# A nanobody against a bacterial DUF739 domain-containing protein

The surface this nanobody covers is part helix and part loop, with hydrophobic side chains set among small polar ones. The target is a bacterial DUF739 domain-containing protein.

Target sequence: MIKTNELKGIITKNGLTQKQIAGKIGITPKTFYEKMKKGVFGSDEIQIMIDFLGIENPSEIFFTKQVTLKDTKNN

Starting nanobody: DVQLVESGGGSVQAGGSLRLSCAASGRTGGIETMAWFRQAPGKEREFVVAIIRKIGVTSYADSVKGRFTISVDNAKDTVYLQMNSLKPEDTAVYYCAAAYIVTNVEGDMNYWGLGTQVTVSS

The two are predicted to dock like this:
Amino acid sequence: MIKTNELKGIITKNGLTQKQIAGKIGITPKTFYEKMKKGVFGSDEIQIMIDFLGIENPSEIFFTKQVTLKDTKNN
Amino acid sequence: DVQLVESGGGSVQAGGSLRLSCAASGRTGGIETMAWFRQAPGKEREFVVAIIRKIGVTSYADSVKGRFTISVDNAKDTVYLQMNSLKPEDTAVYYCAAAYIVTNVEGDMNYWGLGTQVTVSS
């Protein structure tokens, strides 16, 4: 699942709108918003976003953080 | 219908290495994610690593970062898990999993292998 707020932050940091990213991927803004809400994109769409937005650490964005017993102790 | 078959499990001394393989067969088109999970005796199954097979983006559990490396051979529909610097706490049954979506969440996986045992002795 995608970390939606982090992806939104990257889009804004690049001076872009979600509508512009949808256009780059080749989907409607409505479809993009639905995928953001669900947190699921295809690998093709993810690759386009990585390239267009210059995402350095895509695993931080496109995967859920997995909590271990060690990490649980620190919370 | 997708079948996942793990191999490469076994027993090693602490500090040793093993390489697991997971071969996917059947209608593998549309599989976005391949992953490894593990279950130690008396514990819940836990995430180890996932890869987005077409683009090579990976996610590792913190407990294995720097020691384990996943790779994929898309021509053979096979993923590999290189496990270095093994510890007794890595002892578990290792399960291969696959999903139609990009995910590292256990409940999102569509297919599971039967598992391969890894035992690390001190």
């Amino acid at each position: 699942m995608i970390k939606t707020n982090e992806l939104k932050g990257i889009i804004t940091k690049n001076g872009l709108t979600q509508k512009q990213i949808a256009g780059k991927i080749g989907i409607t803004p409505k479809t993009f918003y639905e995928k953001m809400k669900k947190g699921v994109f295809g690998s093709d769409e993810i690759q386009i976003m990585i390239d267009f937005l210059g995402i350095e650490n895509p695993s931080e964005i496109f995967f859920t953080k997995q909590v271990t017993l060690k990490d649980t102790k620190n919370n | 219908d997708v079948q996942l078959v793990e191999s490469g499990g076994g027993s090693v001394q602490a500090g040793g290495s093993l390489r697991l393989s997971c071969a996917a067969s059947g209608r593998t088109g549309g599989i976005e994610t391949m992953a490894w999970f593990r279950q130690a005796p008396g514990k819940e199954r836990e995430f180890v690593v996932a890869i987005i097979r077409k683009i090579g983006v990976t996610s590792y559990a913190d407990s294995v970062k720097g020691r384990f490396t996943i790779s994929v051979d898309n021509a053979k529909d096979t993923v590999y898990l290189q496990m270095n610097s093994l510890k007794p706490e890595d002892t578990a049954v290792y399960y291969c999993a696959a999903a139609y979506i990009v995910t590292n969440v256990e409940g999102d996986m569509n297919y599971w292998g039967l598992g391969t045992q890894v035992t690390v002795s001190s």

Numbering runs sequentially along each chain, without an antibody scheme. All structures and outcomes here are computed predictions, untested by experiment.

At the start, the binder's CDR1 residue E32 hydrogen-bonds to target S43. CDR2 (positions 50 to 59 here) lies against target S43, I46, Q47, P58, S59 and F63, while CDR3 (101 to 108 here) reaches target V40, I46, F63, T64 and Q66. Every replacement is in the binder, and each step modifies the running best.

## V102→I + T103→S

With V102→I + T103→S, the predicted hold on the target loosens. Binder I102 adds target S43 to valine's contacts with I46 and F63, and position 103 stays peripheral. Binder N104 loses its backbone hydrogen bond to target Q66, which may outweigh the added packing.

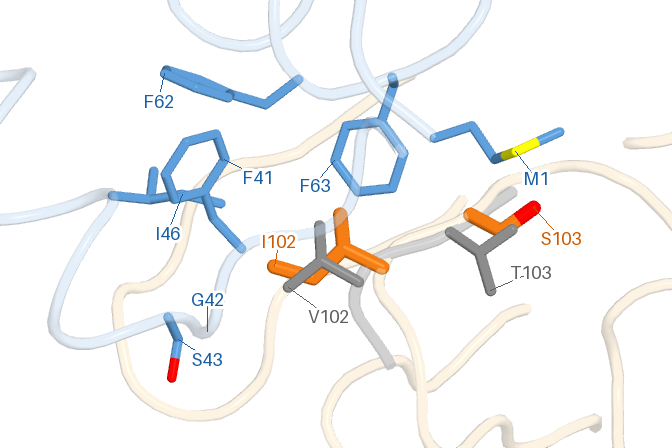
V102→I + T103→S near target S43, I46 and F63, with old side chains gray, new ones orange and target residues blue. Only one of the repeated predictions is pictured each time, with dashes for its possible hydrogen bonds; only those that persist from model to model count as bonds in the text.

## I55→V + V57→G

Carrying I55→V + V57→G, the binder is greatly impaired in predicted binding, and no reliable complex emerges. Both replacements remove hydrophobic bulk, plausibly uncovering target S43, I46 and Q47 at position 55, and P58, S59 and F63 at 57.

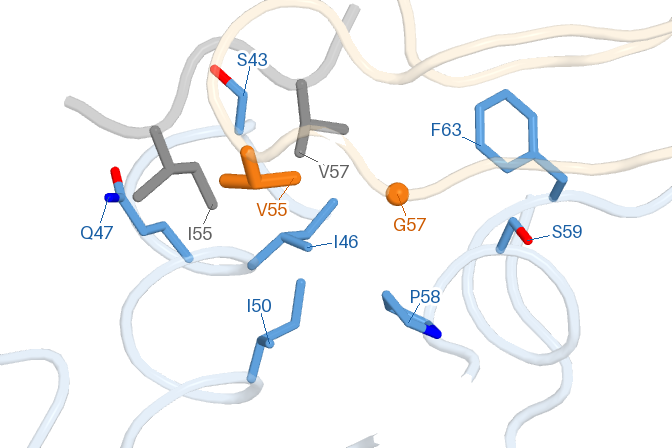
I55→V + V57→G beside target I46, Q47 and P58.

## I52→V + T58→S

With I52→V + T58→S installed, the design is expected to be an inferior binder. Valine still touches target S43 and F63, and binder S58 gains a backbone hydrogen bond to target S59. The cost may lie farther off, where binder N104 loses both hydrogen bonds to target Q66.

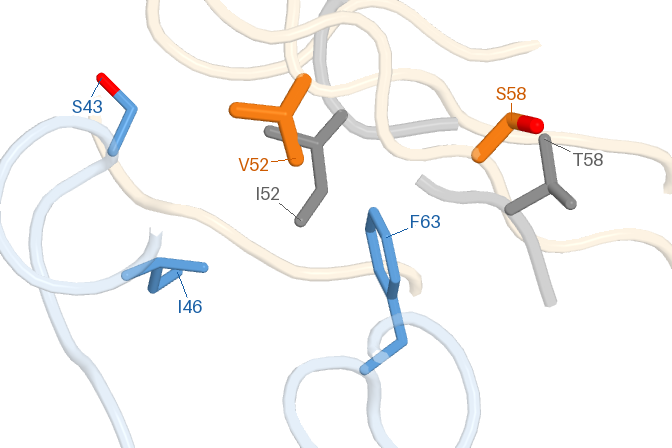
I52→V + T58→S near target S43, I46 and F63.

## I52→P + I55→L + V102→M

For I52→P + I55→L + V102→M, the computed outcome is strongly negative, with no dependable placement. All three original side chains pack around target S43, I46 and F63. Proline may distort CDR2, but the effects cannot be separated.

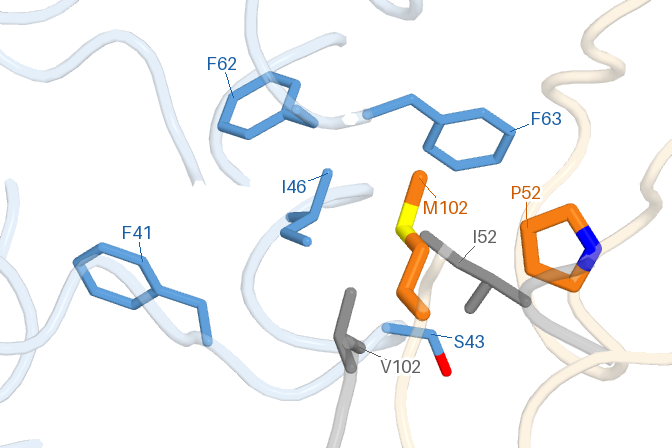
V102→M + I52→P near target I46, F62 and F63.

## I52→Y + S59→K

In the I52→Y + S59→K variant, modelled recognition is far poorer and the binding position uncertain. Binder I52 and S59 both rest on target F63, so a bulky ring and a long, charged chain may crowd it.

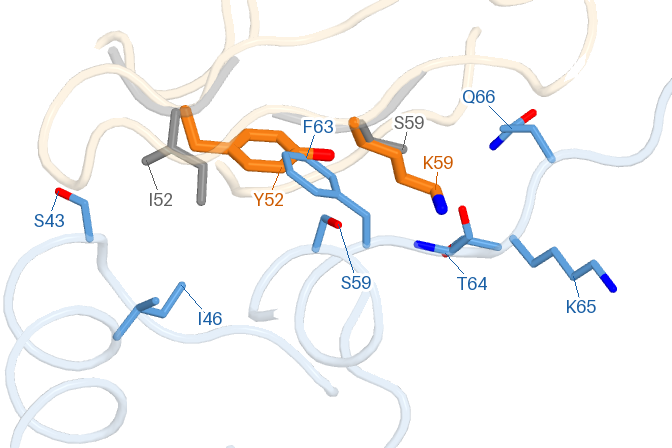
I52→Y + S59→K overlaid on the earlier design's pose, near target S43 and F63.

## I52→M + T103→S

The predicted effect of I52→M + T103→S is favorable, and this becomes the running best. Methionine keeps target F63 and trades S43 for I46, while binder V102 picks up S43. A flexible, unbranched chain may fit better between the hydrophobic residues. Binder S103 only grazes the target, though its share is not isolated.

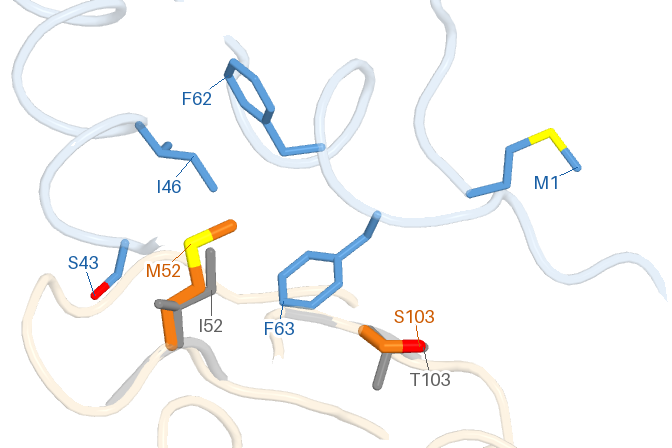
I52→M + T103→S near target I46, F62 and F63.

## S59→R + S103→V

With S59→R + S103→V, the modelled hold weakens. Arginine keeps target F63 and forms a salt bridge with target E60, while position 103 remains marginal. Binder M52 gains target F62, but binder N104 loses T64. Exposed salt bridges often contribute little, perhaps too little to offset that loss.

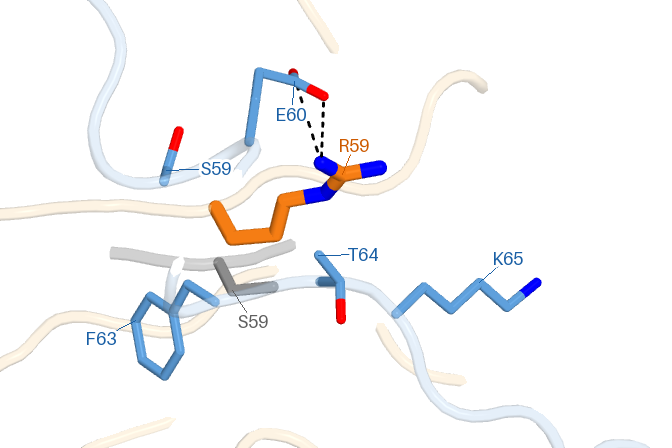
S59→R beside target E60 and F63.

## V57→Y + T58→A + V102→I

Carrying V57→Y + T58→A + V102→I, the binder improves in predicted binding, and all three are kept. Tyrosine retains target P58 and exchanges S59 for I50, plausibly giving its ring a more hydrophobic seat. Alanine preserves the backbone bond to target S59. Binder I102 touches only target F63, where valine also reached S43 and I46. Tyrosine is the tempting explanation, but it does not arrive alone.

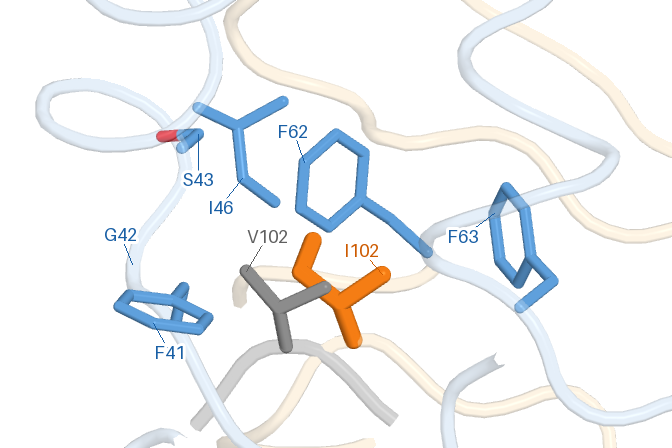
V102→I near target S43, I46 and F63.

## A58→V + I102→L

With A58→V + I102→L installed, the design is predicted to be a much inferior binder. Leucine adds target I46 and backbone hydrogen bonds to T64, and valine keeps the bond to target S59. Binder M52 shifts from target I46 to F62, and binder I55 loses Q47. These mixed changes do not explain so large a drop.

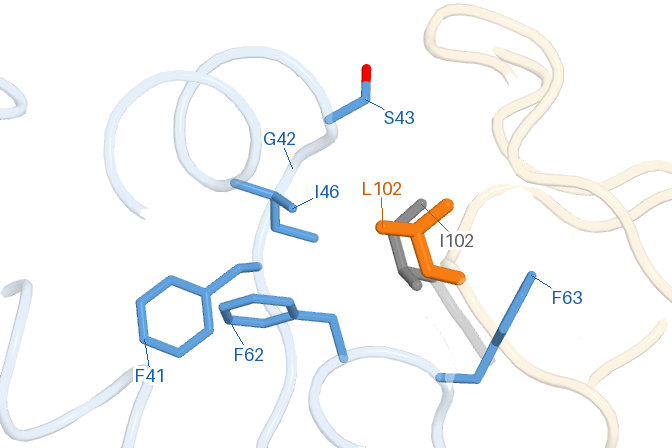
I102→L near target I46, F62 and F63.

## T33→V + A58→V

For T33→V + A58→V, the computed outcome is negative. Binder V33 packs on target F63, which threonine only brushed, and position 58 keeps its backbone bond. The contacts offer no explanation, although A58→V recurring in a setback casts suspicion on it.

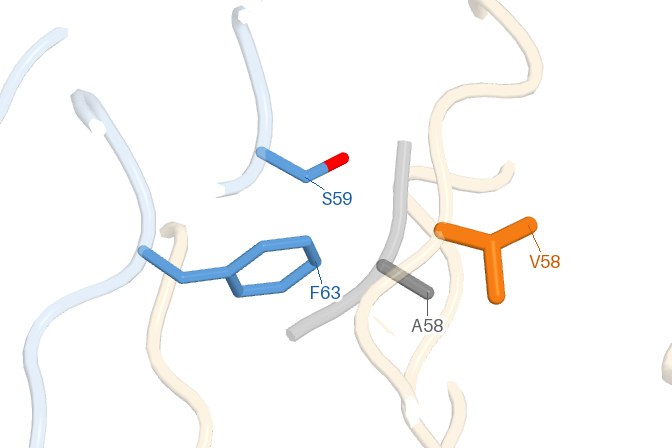
A58→V beside target S59 and F63.

## Y57→F + D108→N

In the Y57→F + D108→N variant, predicted recognition is essentially intact, and the running best stays. Phenylalanine covers target I50 and P58 as tyrosine does, suggesting that the hydroxyl is dispensable. Binder N108 bonds to the backbone of target Q66 and T68, where aspartate had no lasting contact. Binder S103 gains target T64 and binder I55 loses Q47, with no net benefit.

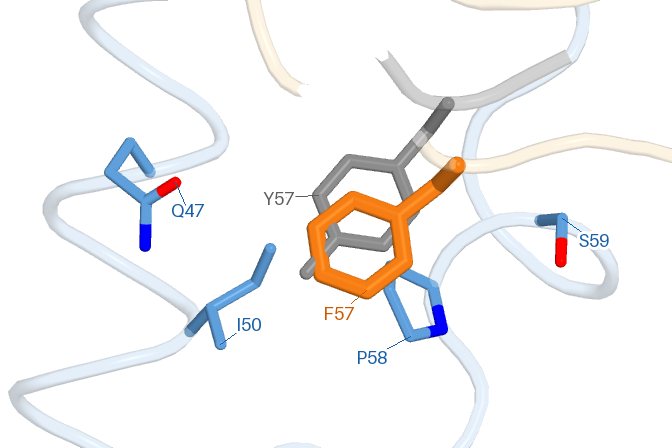
Y57→F against target I50 and P58.

## I55→Q + V105→T

The predicted effect of I55→Q + V105→T is strongly unfavorable, leaving no trustworthy arrangement. Polar groups replace hydrocarbon that covered target S43, I46 and Q47 from position 55, and T64 from 105. Burying them may be costly.

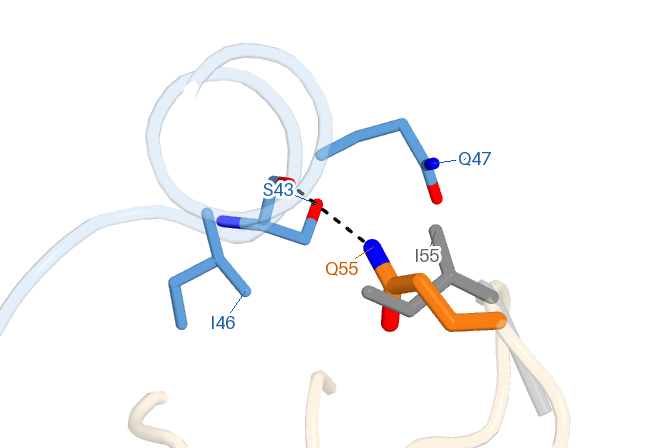
I55→Q near target S43, I46 and Q47.

## E32→Y + Y57→I

With E32→Y + Y57→I, the computed hold loosens sharply and the docking becomes unreliable. This removes both the carboxylate bonded to target S43 and the ring on target I50 and P58. Since valine served at 57 earlier, losing the glutamate may matter more.

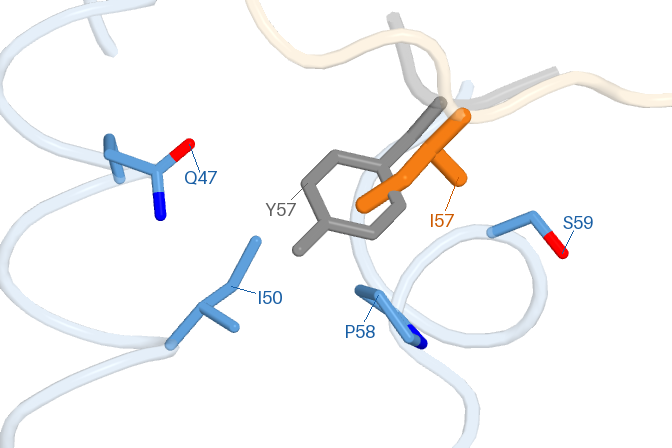
Y57→I near target I50 and P58.

## T33→R + I55→S + Y57→Q

Carrying T33→R + I55→S + Y57→Q, the binder is severely impaired in predicted binding and finds no settled position. Two hydrophobic contacts, over target I46 and I50, turn polar, while a large charged group arrives near target F63. Any of these could be responsible.

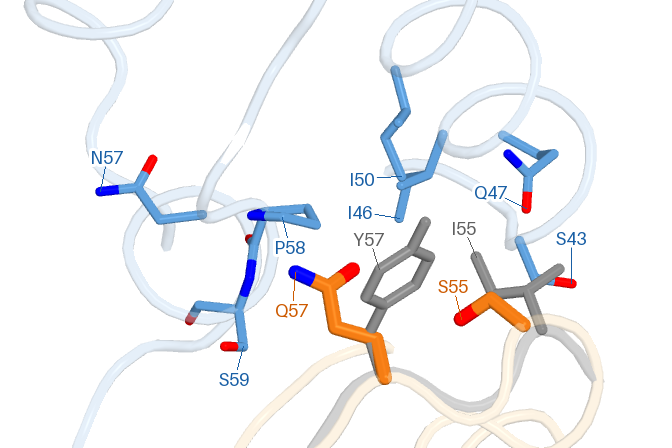
I55→S + Y57→Q overlaid on the earlier design's pose, near target I46, I50 and P58.

## M52→L + V105→G + D108→E

With M52→L + V105→G + D108→E installed, the design is expected to bind far worse, without a credible complex. Leucine may fit target I46 and F63 less well than methionine, and glycine removes the side chain resting on target T64. Binder D108 had no stable contact to lose.

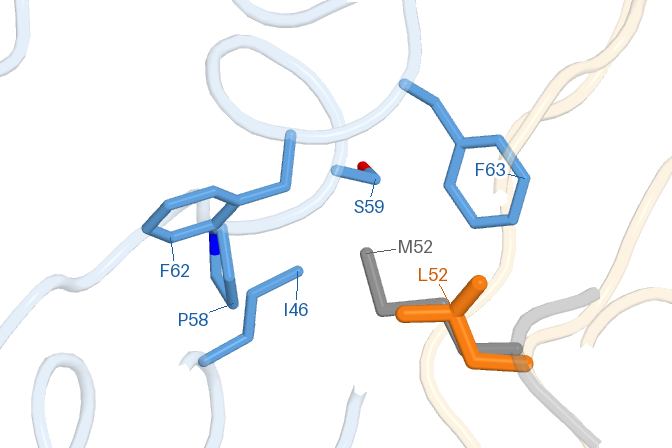
M52→L near target I46, F62 and F63.

## I55→S + A58→I

For I55→S + A58→I, the computed outcome is heavily negative and the placement unresolved. Serine probably covers target S43, I46 and Q47 poorly, while isoleucine adds bulk where only the backbone bonded to target S59.

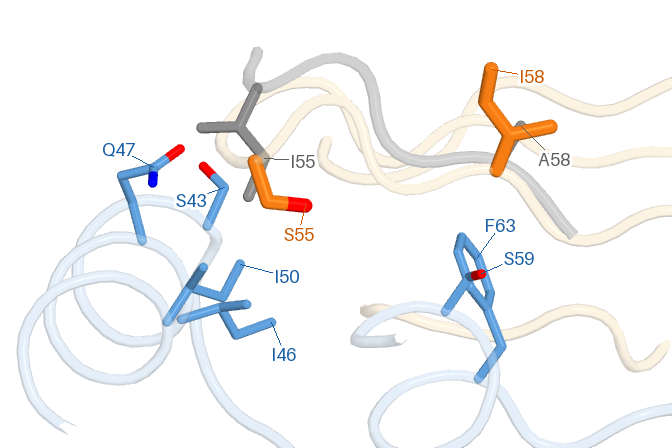
I55→S + A58→I overlaid on the earlier design's pose, near target I46, Q47 and S59.

## I101→H + N104→T

In the I101→H + N104→T variant, predicted recognition is better, making it the running best. Histidine takes over isoleucine's contact with target V40. Binder N104 by now only touches target K65, whereas threonine packs on F63 and hydrogen-bonds to the T64 backbone, partly through its own backbone. Binder M52 gains target F62, and binder I55 loses Q47. Firmer anchoring of CDR3 is a plausible cause, though histidine may contribute.

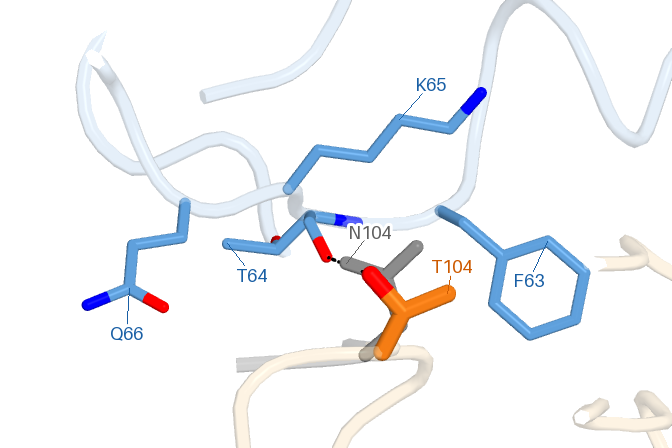
N104→T beside target F63, T64 and K65.

## I55→L + A58→S + T104→S

The predicted effect of I55→L + A58→S + T104→S is unfavorable. Leucine regains target Q47, position 58 keeps its backbone bond, and binder K54 touches target S43. Binder S104 preserves the bonds to target T64 but loses F63, and binder M52 leaves F62. Threonine's methyl group may therefore supply useful packing.

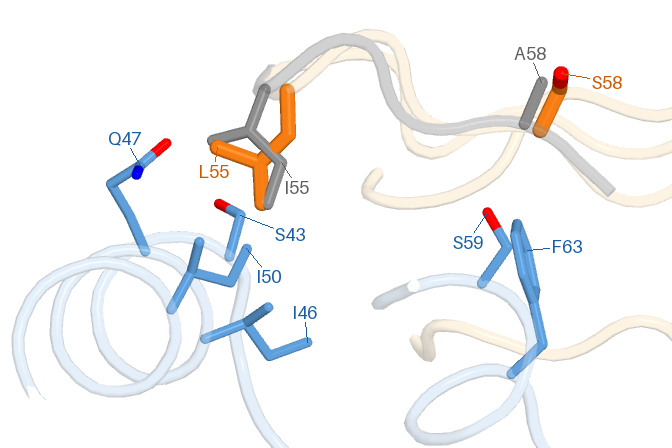
I55→L + A58→S near target I46, Q47 and S59.

## The final design

The overall best carries I52→M + V57→Y + T58→A + I101→H + V102→I + T103→S + N104→T. It is predicted to bind far better than the start, through a confidently modelled interface.

Final sequence: DVQLVESGGGSVQAGGSLRLSCAASGRTGGIETMAWFRQAPGKEREFVVAIMRKIGYASYADSVKGRFTISVDNAKDTVYLQMNSLKPEDTAVYYCAAAYHISTVEGDMNYWGLGTQVTVSS

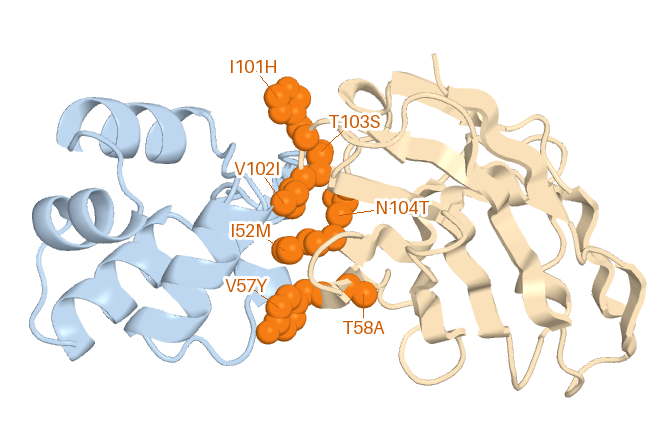
The whole final complex, with the target pale blue, the binder pale orange and side chains differing from the start as orange spheres.

## What this target wants

The predictions favor close, uncharged packing around target F63, supplied by binder A50, M52, S59, I102 and T104. Flexible methionine at 52 also reaches target I46 and F62. Beside it, they favor isoleucine at 55 over target S43 and I46, an aromatic ring at 57 over target I50 and P58, and alanine at 58, whose backbone bonds to target S59.

At the edges, the favored design keeps binder E32 hydrogen-bonded to target S43 and binder H101 on target V40. Binder positions 102 to 104 hydrogen-bond to target T64, with threonine at 104 combining bonding and packing, and binder V105 covers target T64 to Q66.

The predictions disfavor polar or smaller residues at binder positions 55 and 105, glycine or glutamine at 57, valine or isoleucine at 58, and long, charged chains at 59. Because replacements always come in groups, these preferences remain inferences, and an added salt bridge or hydrogen bond does not by itself assure better predicted binding.